# Nanobody mutations against a plasmid stabilization protein

The target was a plasmid stabilization protein from Gammaproteobacteria.

Target sequence: MQIRYEKKLLKDIKKLNNDKLKQKLKTIFELFETQNTMETIQNIKKLKSHENYYRLKISDYRLGFHYQNNIITIIRILHRKDIYKKFP

Starting nanobody, numbered sequentially along the chain: QVQLVESGGGSVQAGGSLRLSCAASGYTIEDYTMAWFRQAPGKGDERVAVILPVLGSANYADSVKGRFTISQDNAKNTVYLQMNSLKPEDTALYYCASADVTRPTGEYENWGQGTQVTVSS

Predicted structure:
Amino acid sequence: MQIRYEKKLLKDIKKLNNDKLKQKLKTIFELFETQNTMETIQNIKKLKSHENYYRLKISDYRLGFHYQNNIITIIRILHRKDIYKKFP
Amino acid sequence: QVQLVESGGGSVQAGGSLRLSCAASGYTIEDYTMAWFRQAPGKGDERVAVILPVLGSANYADSVKGRFTISQDNAKNTVYLQMNSLKPEDTALYYCASADVTRPTGEYENWGQGTQVTVSS
């Protein structure tokens, strides 16, 4: 799949001090780039209130993204307590 | 103007190593997807390696996986391709390309002119 990033994701990542989380994110971005479909990727949930918006569970964090026309737009990486207020 | 300039190509015997450099000017590579492509005579272009922005996620073509390593040095604004265990089939023009972080990874906007790599038996 093709990947693009929103600039607020860059800001979110700069705030992270968790090396294990950063390694998991690194692997997830590699996986997104190589896979032809989201259906092979675990821990993804679709947002009911927003069409084509998804979240991926990574321990206590959530990766918020949009997926349409084989393009993943990575928008936010936030703690689970914050994701529903600040994403999309 | 954005410019990409490759260097480090040359001739080497099979089993040897080379390191290619791609120096960027006119922008900061930290915010870009950077890739290495190669073109052998009479063949189409092949993306051999890509390094994604932010965390440095990298992917490789199956033909080079385990032998080639892409890396970047943000202080020097340069992307590298370390090529080990070279084979005659790696003979090609190698060139780098870039795409802004907000563009899809398949949509490269800037292309270098390339550096020749020749691997002899």

Structures and outcomes alike were computed rather than measured, and reflect how a prediction model judged each variant's interface.

## The binding loops along the target's helices

The first design combined L to F at position 55 in CDR2 with T to I at position 105 in CDR3. It underperformed the starting nanobody by a wide margin in silico, and no reliable complex was predicted. Binder L55 had rested among the target's helical residues I13, K22, L25, K26 and F29, while binder T105 had hydrogen-bonded to the backbone of target I3. An aromatic ring may have fitted poorly, and isoleucine lacks threonine's hydroxyl, but the two effects could not be separated.

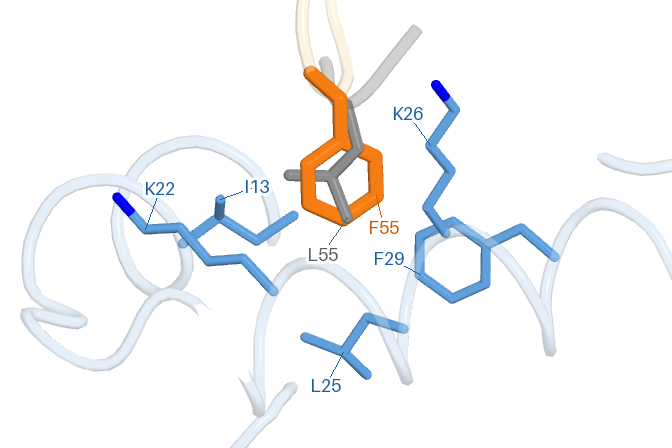
L to F at binder position 55 beside target I13, K22, L25, K26 and F29, with the old side chain gray, the new one orange and target residues blue. In every panel, a dashed line is a polar contact in that particular model; only those that persist from model to model count as bonds in the text.

D to E at position 31 in CDR1 performed about the same as the start in silico. The aspartate had only grazed target L10, whereas the longer glutamate packed against it and formed a salt bridge with target K7. Binder T105 also gained a backbone hydrogen bond to target Q2. These additions brought no clear benefit, and the starting nanobody remained the current lead.

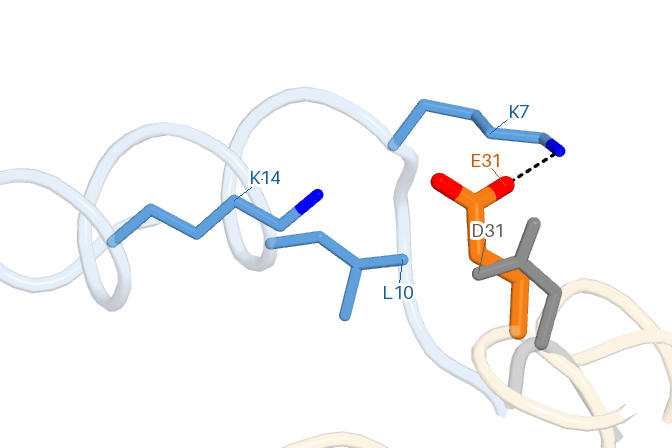
D to E at binder position 31, with target K7, L10 and K14.

Next came G to Y at position 56 and S to Q at position 57, both in CDR2. This design heavily underperformed in silico and could not be placed on the target with confidence. Binder G56 had lain at the fringe of target K26, and binder S57 had hydrogen-bonded to that residue's backbone while leaning on target E30. Two larger side chains may have crowded the loop against the helix.

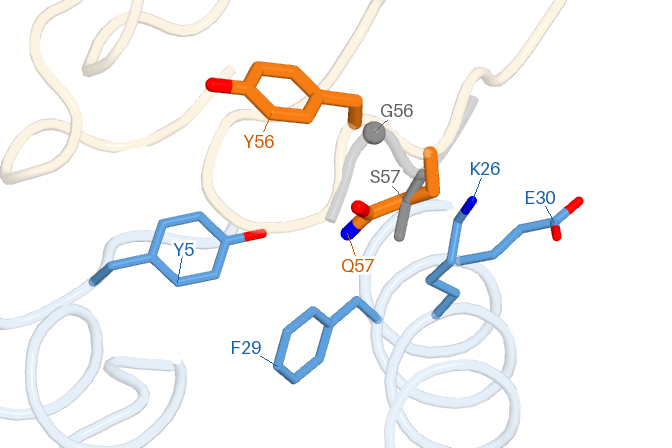
G to Y at binder position 56 and S to Q at 57, with target Y5, K26, F29 and E30.

S to K at position 57, paired with V to L at position 101 in CDR3, also underperformed severely in silico, leaving the binding mode uncertain. Lysine might in principle have complemented target E30, but it needs much more room than serine. Binder V101 had paired its backbone with target Y5 and packed against target Y5 and L10, an arrangement that may favor valine's compact, strand-friendly shape. Either mutation could have been responsible.

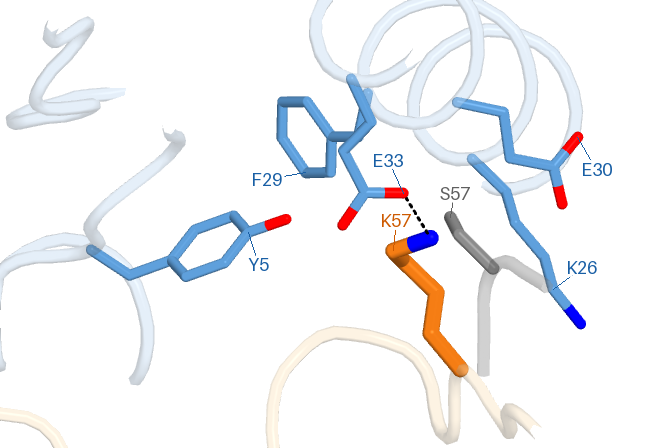
S to K at binder position 57, with target Y5, K26, F29, E30 and E33.

A design with L to A at position 55 and N to R at position 59, both in CDR2, greatly underperformed in silico. No dependable pose emerged. Alanine removed most of the nonpolar side chain that had reached target I13, L25 and F29. Binder N59 had hydrogen-bonded to target E33 and the backbone of E30, and packed against target E30 and T34. Arginine suited that acidic patch in charge, but perhaps not in length.

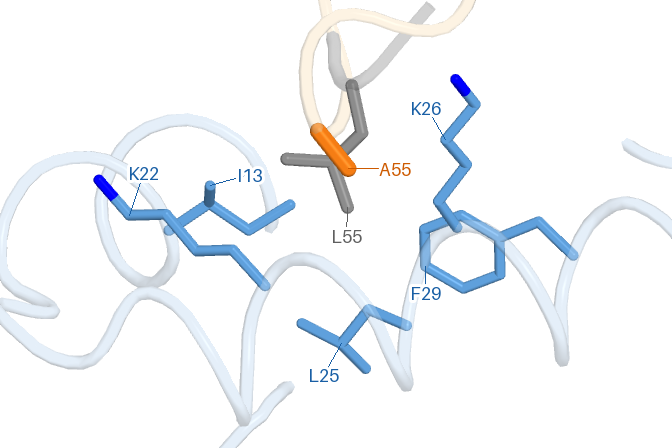
L to A at binder position 55, with target I13, K22, L25, K26 and F29.

P to Q at position 53 in CDR2 was combined with V to F at position 101. In silico the pair underperformed badly, again without a trustworthy complex. Both original residues had packed against target Y5. Glutamine gave up proline's rigid, nonpolar ring, and phenylalanine added bulk beside a backbone pairing, so either may have disturbed the fit around that tyrosine.

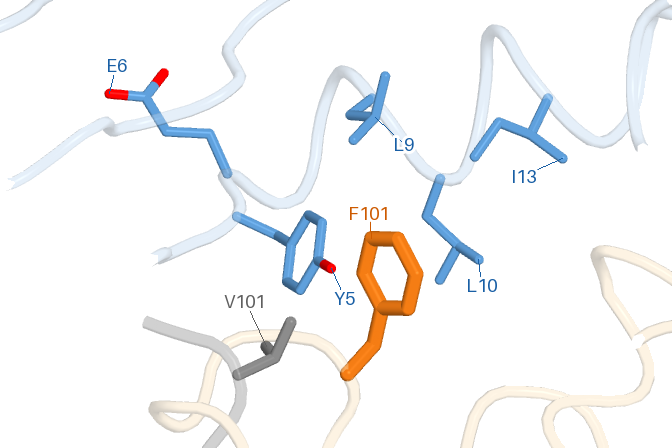
V to F at binder position 101, with target Y5, E6, L9, L10 and I13.

D to E at position 31 returned alongside Y to R at position 32, also in CDR1, and this design outperformed the start in silico. Binder E31 packed against target L10, this time without the salt bridge, and neither tyrosine nor arginine at 32 held a stable contact with the target. Elsewhere, binder L52 reached target I3, binder T105 added packing on target E33 and a backbone hydrogen bond to Q2, and binder V54 lost target L10.

Since E31 alone had been neutral, the gain presumably came from R32 or from the combination, perhaps through a shift in the neighboring loops. Both mutations were carried forward into the current lead.

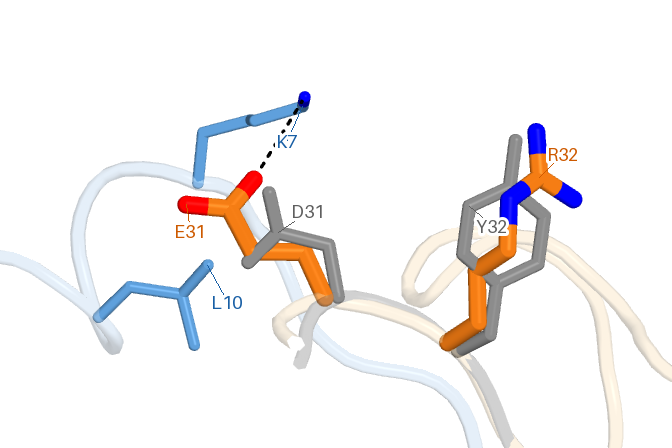
D to E at binder position 31 and Y to R at 32, with target K7 and L10.

## CDR3 at the target's strands, and the CDR2 tip

P to L at position 104 in CDR3 underperformed the current lead by a large margin in silico. Leucine touched the same target strand residues as proline: Q2, R4 and I71. The losses lay in CDR2, where binder N59 gave up its packing and hydrogen bond with target E30 and binder L52 left target I3. A new salt bridge from binder E31 to target K14 did not compensate. Proline restricts the backbone, so it may have held CDR3 in a shape that seated the whole nanobody.

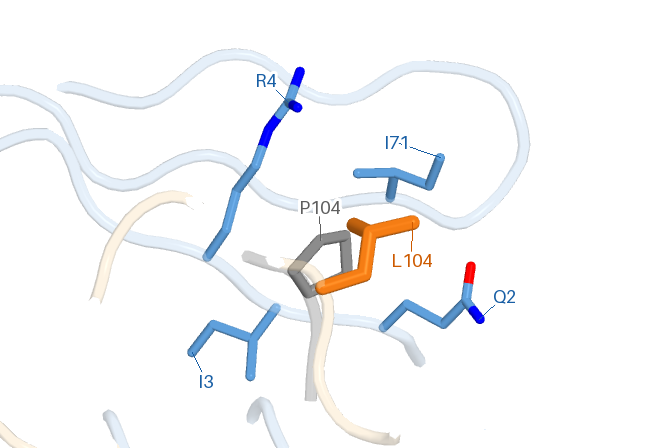
P to L at binder position 104, with target Q2, I3, R4 and I71.

T to Y at position 33 in CDR1, together with P to L at position 104, likewise underperformed sharply in silico. Binder T33 had made no lasting contact, whereas the tyrosine hydrogen-bonded to the backbone of target I3 and packed against target Y5. Binder D100 also formed a salt bridge with target K7. However, binder V54 traded target Y5 and F29 for L10, and binder L52 lost target I3. The new contacts did not rescue a design lacking the proline.

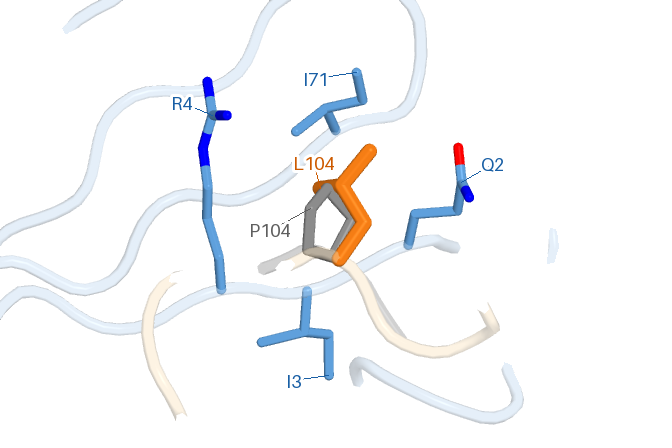
P to L at binder position 104 in the design that also carried Y33, with target Q2, I3, R4 and I71.

On its own, L to R at position 55 underperformed drastically in silico, and the complex could no longer be modelled with confidence. Leucine had sat against target I13, L25 and F29, flanked by target K22 and K26. Arginine would bring a positive charge into a hydrophobic site bordered by lysines, a plausible mismatch on both counts.

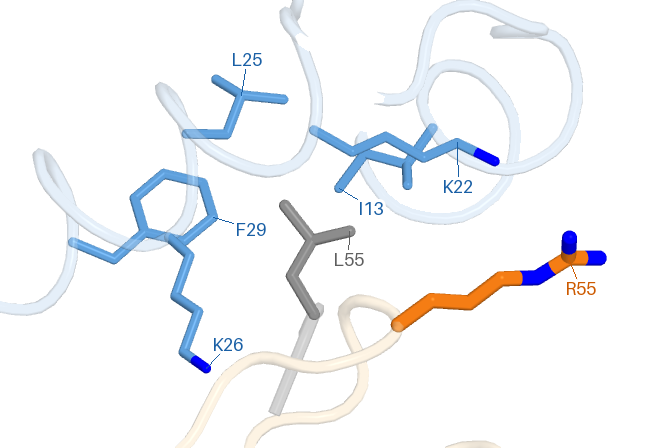
L to R at binder position 55, with target I13, K22, L25, K26 and F29.

E to V at position 31 with L to K at position 55 strongly underperformed in silico, and also yielded no convincing pose. Valine shortened the side chain that had reached target L10, while lysine posed the same charge problem as arginine. Position 55 was the likelier cause, given the preceding result, though a cost from V31 could not be excluded.

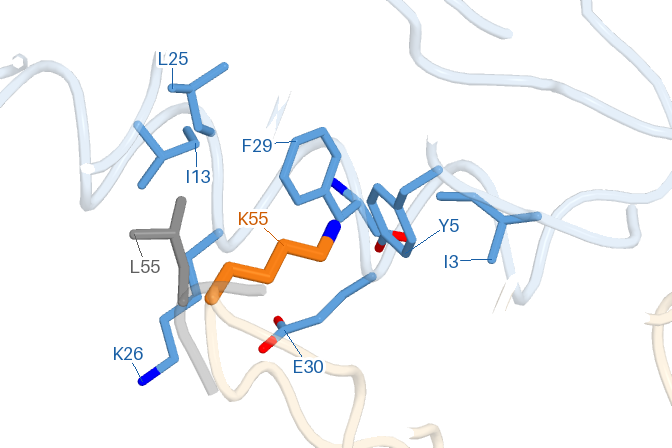
L to K at binder position 55, with the variant laid onto the earlier design's pose beside target I3, Y5, I13, L25, K26, F29 and E30.

Another design joined P to L at position 104 with Y to R at position 108, both in CDR3. It underperformed the current lead substantially in silico. Neither residue at 108 engaged the target consistently, and binder L104 kept only target Q2, losing R4 and I71. Binder V101 lost target L10 and binder T105 lost target E33, although binder L52 and V54 picked up target Y5 and L10, respectively. This was consistent with a less well seated CDR3.

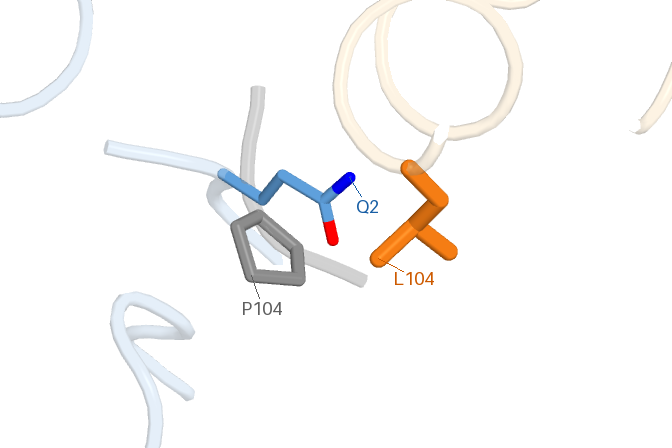
P to L at binder position 104 beside target Q2, with the old binder laid onto the new pose.

With G to E at position 106 in CDR3 as its partner, P to L at position 104 again underperformed by a wide margin in silico. Glutamate, like glycine, only brushed target Q2, and leucine retained proline's neighbors. Binder E31 formed a salt bridge with target K14, but binder V54 exchanged target Y5 and F29 for L10, and binder L52 lost target I3. Replacing the proline was already costly alone, so the effect of E106 remained unclear.

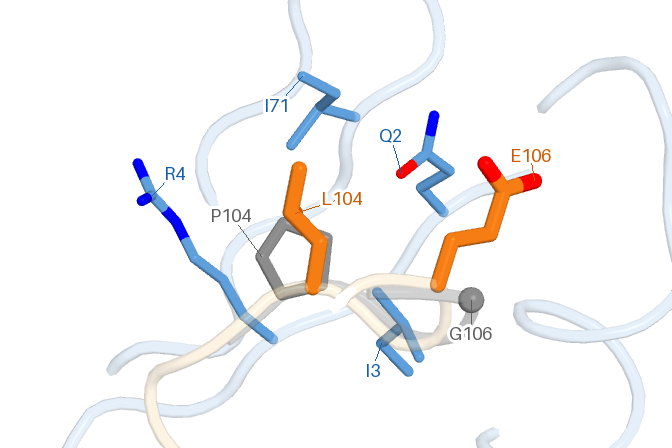
P to L at binder position 104 and G to E at 106, with target Q2, I3, R4 and I71.

R to Q at position 103 in CDR3 roughly matched the current lead in silico and was not kept. Both side chains made only glancing contact with target I3 and R4. Removing a positive charge near target R4 might have seemed helpful, but this position was probably too peripheral to matter.

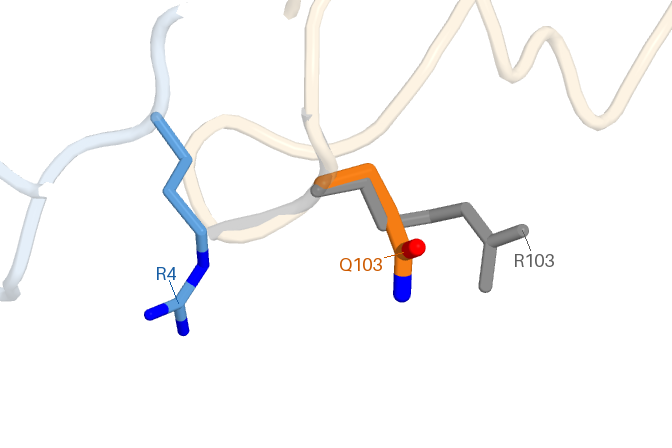
R to Q at binder position 103, with target R4.

## Around the target's Y5, E30 and E33

P to F at position 53 steeply underperformed in silico. Proline had packed against target Y5, whereas phenylalanine found no consistent partner. Neighboring binder V54 lost target Y5 and F29, and binder L52 moved from target I3 to Y5. A new salt bridge between binder D100 and target K7 did not offset this. Proline probably shaped the CDR2 tip in a way that hydrophobic bulk could not replace.

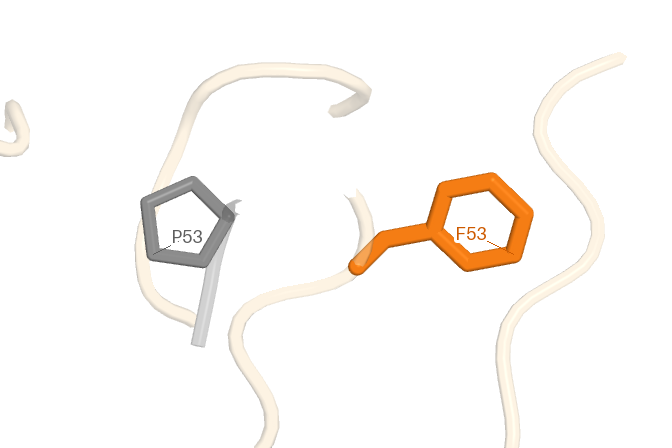
P to F at binder position 53, with the old binder laid onto the new pose and no target residue close enough to be drawn.

S to G at position 57 outperformed the current lead in silico and was carried forward. Serine's hydrogen bond to the backbone of target K26 and its packing on E30 disappeared, leaving glycine only lightly touching both. Binder V54 regained target L10, while binder L52 lost target I3. The contacts alone did not explain the gain. Glycine's small size and backbone freedom may have let the loop settle against the helix, which would also fit the poor results of the designs with glutamine or lysine here.

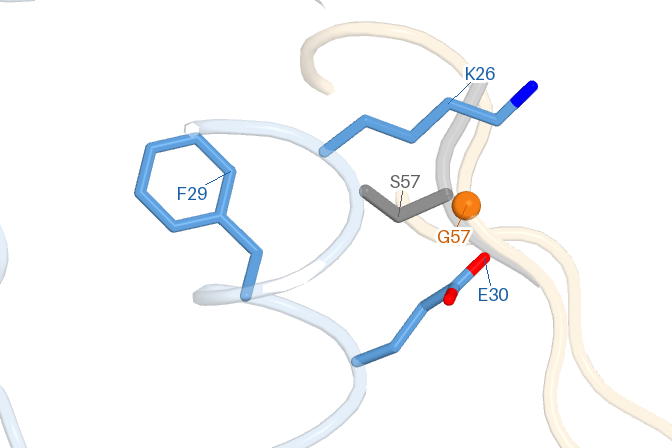
S to G at binder position 57, with target K26, F29 and E30.

T to K at position 105 underperformed the current lead by a large margin in silico. Lysine formed a salt bridge with target E33, hydrogen-bonded to the backbones of target M1 and E33, and packed against target Q2 and E33. In exchange, threonine's hydrogen bonds to target Q2 and I3 were lost, including the backbone pairing with I3. Binder V101, T102 and P104 also lost their packing on target L10, K7 and I71, respectively. Reaching for the charge apparently loosened CDR3 along the target's strand.

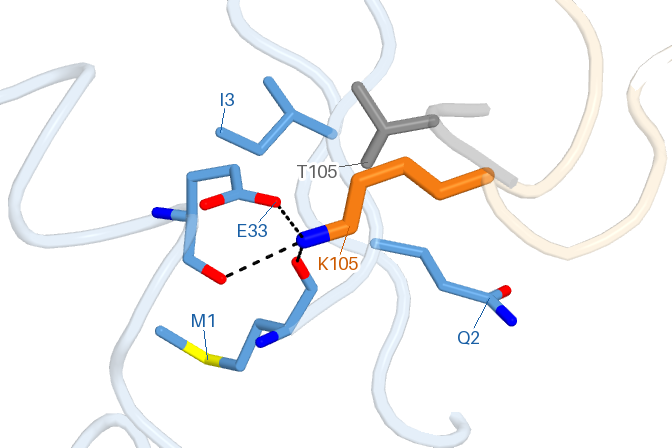
T to K at binder position 105, with target M1, Q2, I3 and E33.

## The whole interface

The best design carried D to E at position 31, Y to R at position 32 and S to G at position 57. It far outperformed the starting nanobody in silico, with a confidently predicted interface.

Final sequence: QVQLVESGGGSVQAGGSLRLSCAASGYTIEERTMAWFRQAPGKGDERVAVILPVLGGANYADSVKGRFTISQDNAKNTVYLQMNSLKPEDTALYYCASADVTRPTGEYENWGQGTQVTVSS

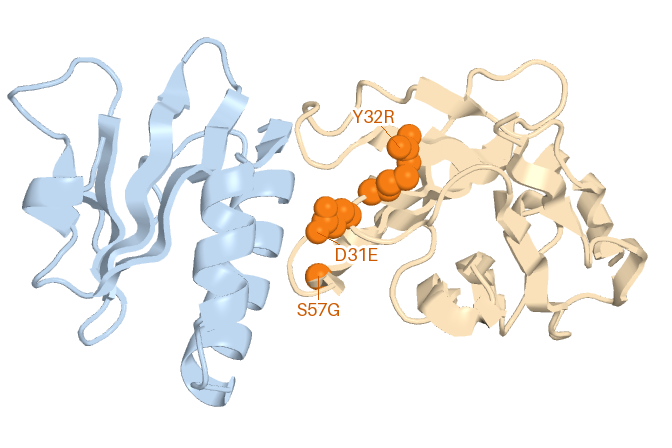
The whole final complex, with the target pale blue, the binder pale orange and the side chains that differ from the start as orange spheres.

Against this target, the predictions favored a CDR2 tip that covered the hydrophobic surface of target Y5, L10, I13, L25 and F29. Binder P53, V54 and L55 supplied compact nonpolar side chains there, and glycine was favored at 57. At the acidic end of the site, binder R47 from the framework formed a salt bridge with target E33, while binder A58 and N59 hydrogen-bonded to target E30. In CDR1, E31 and R32 were favored as a pair.

The predictions also favored a CDR3 running along the target's N-terminal strand. Binder V101, T102 and T105 made backbone hydrogen bonds with target Y5, R4, I3 and Q2, with rigid P104 lying against target Q2, R4 and I71 and a short, hydroxyl-bearing side chain at 105.

They disfavored positive charge at binder position 55, replacement of the proline at 53 or 104, and lysine at 105. Larger side chains at 56, 57, 59 and 101 also appeared only in poorly performing designs, although none was tested alone. No design that gained a salt bridge improved in silico, so preserving loop shape, hydrophobic packing and backbone pairing appeared to matter more for predicted binding than adding charge pairs.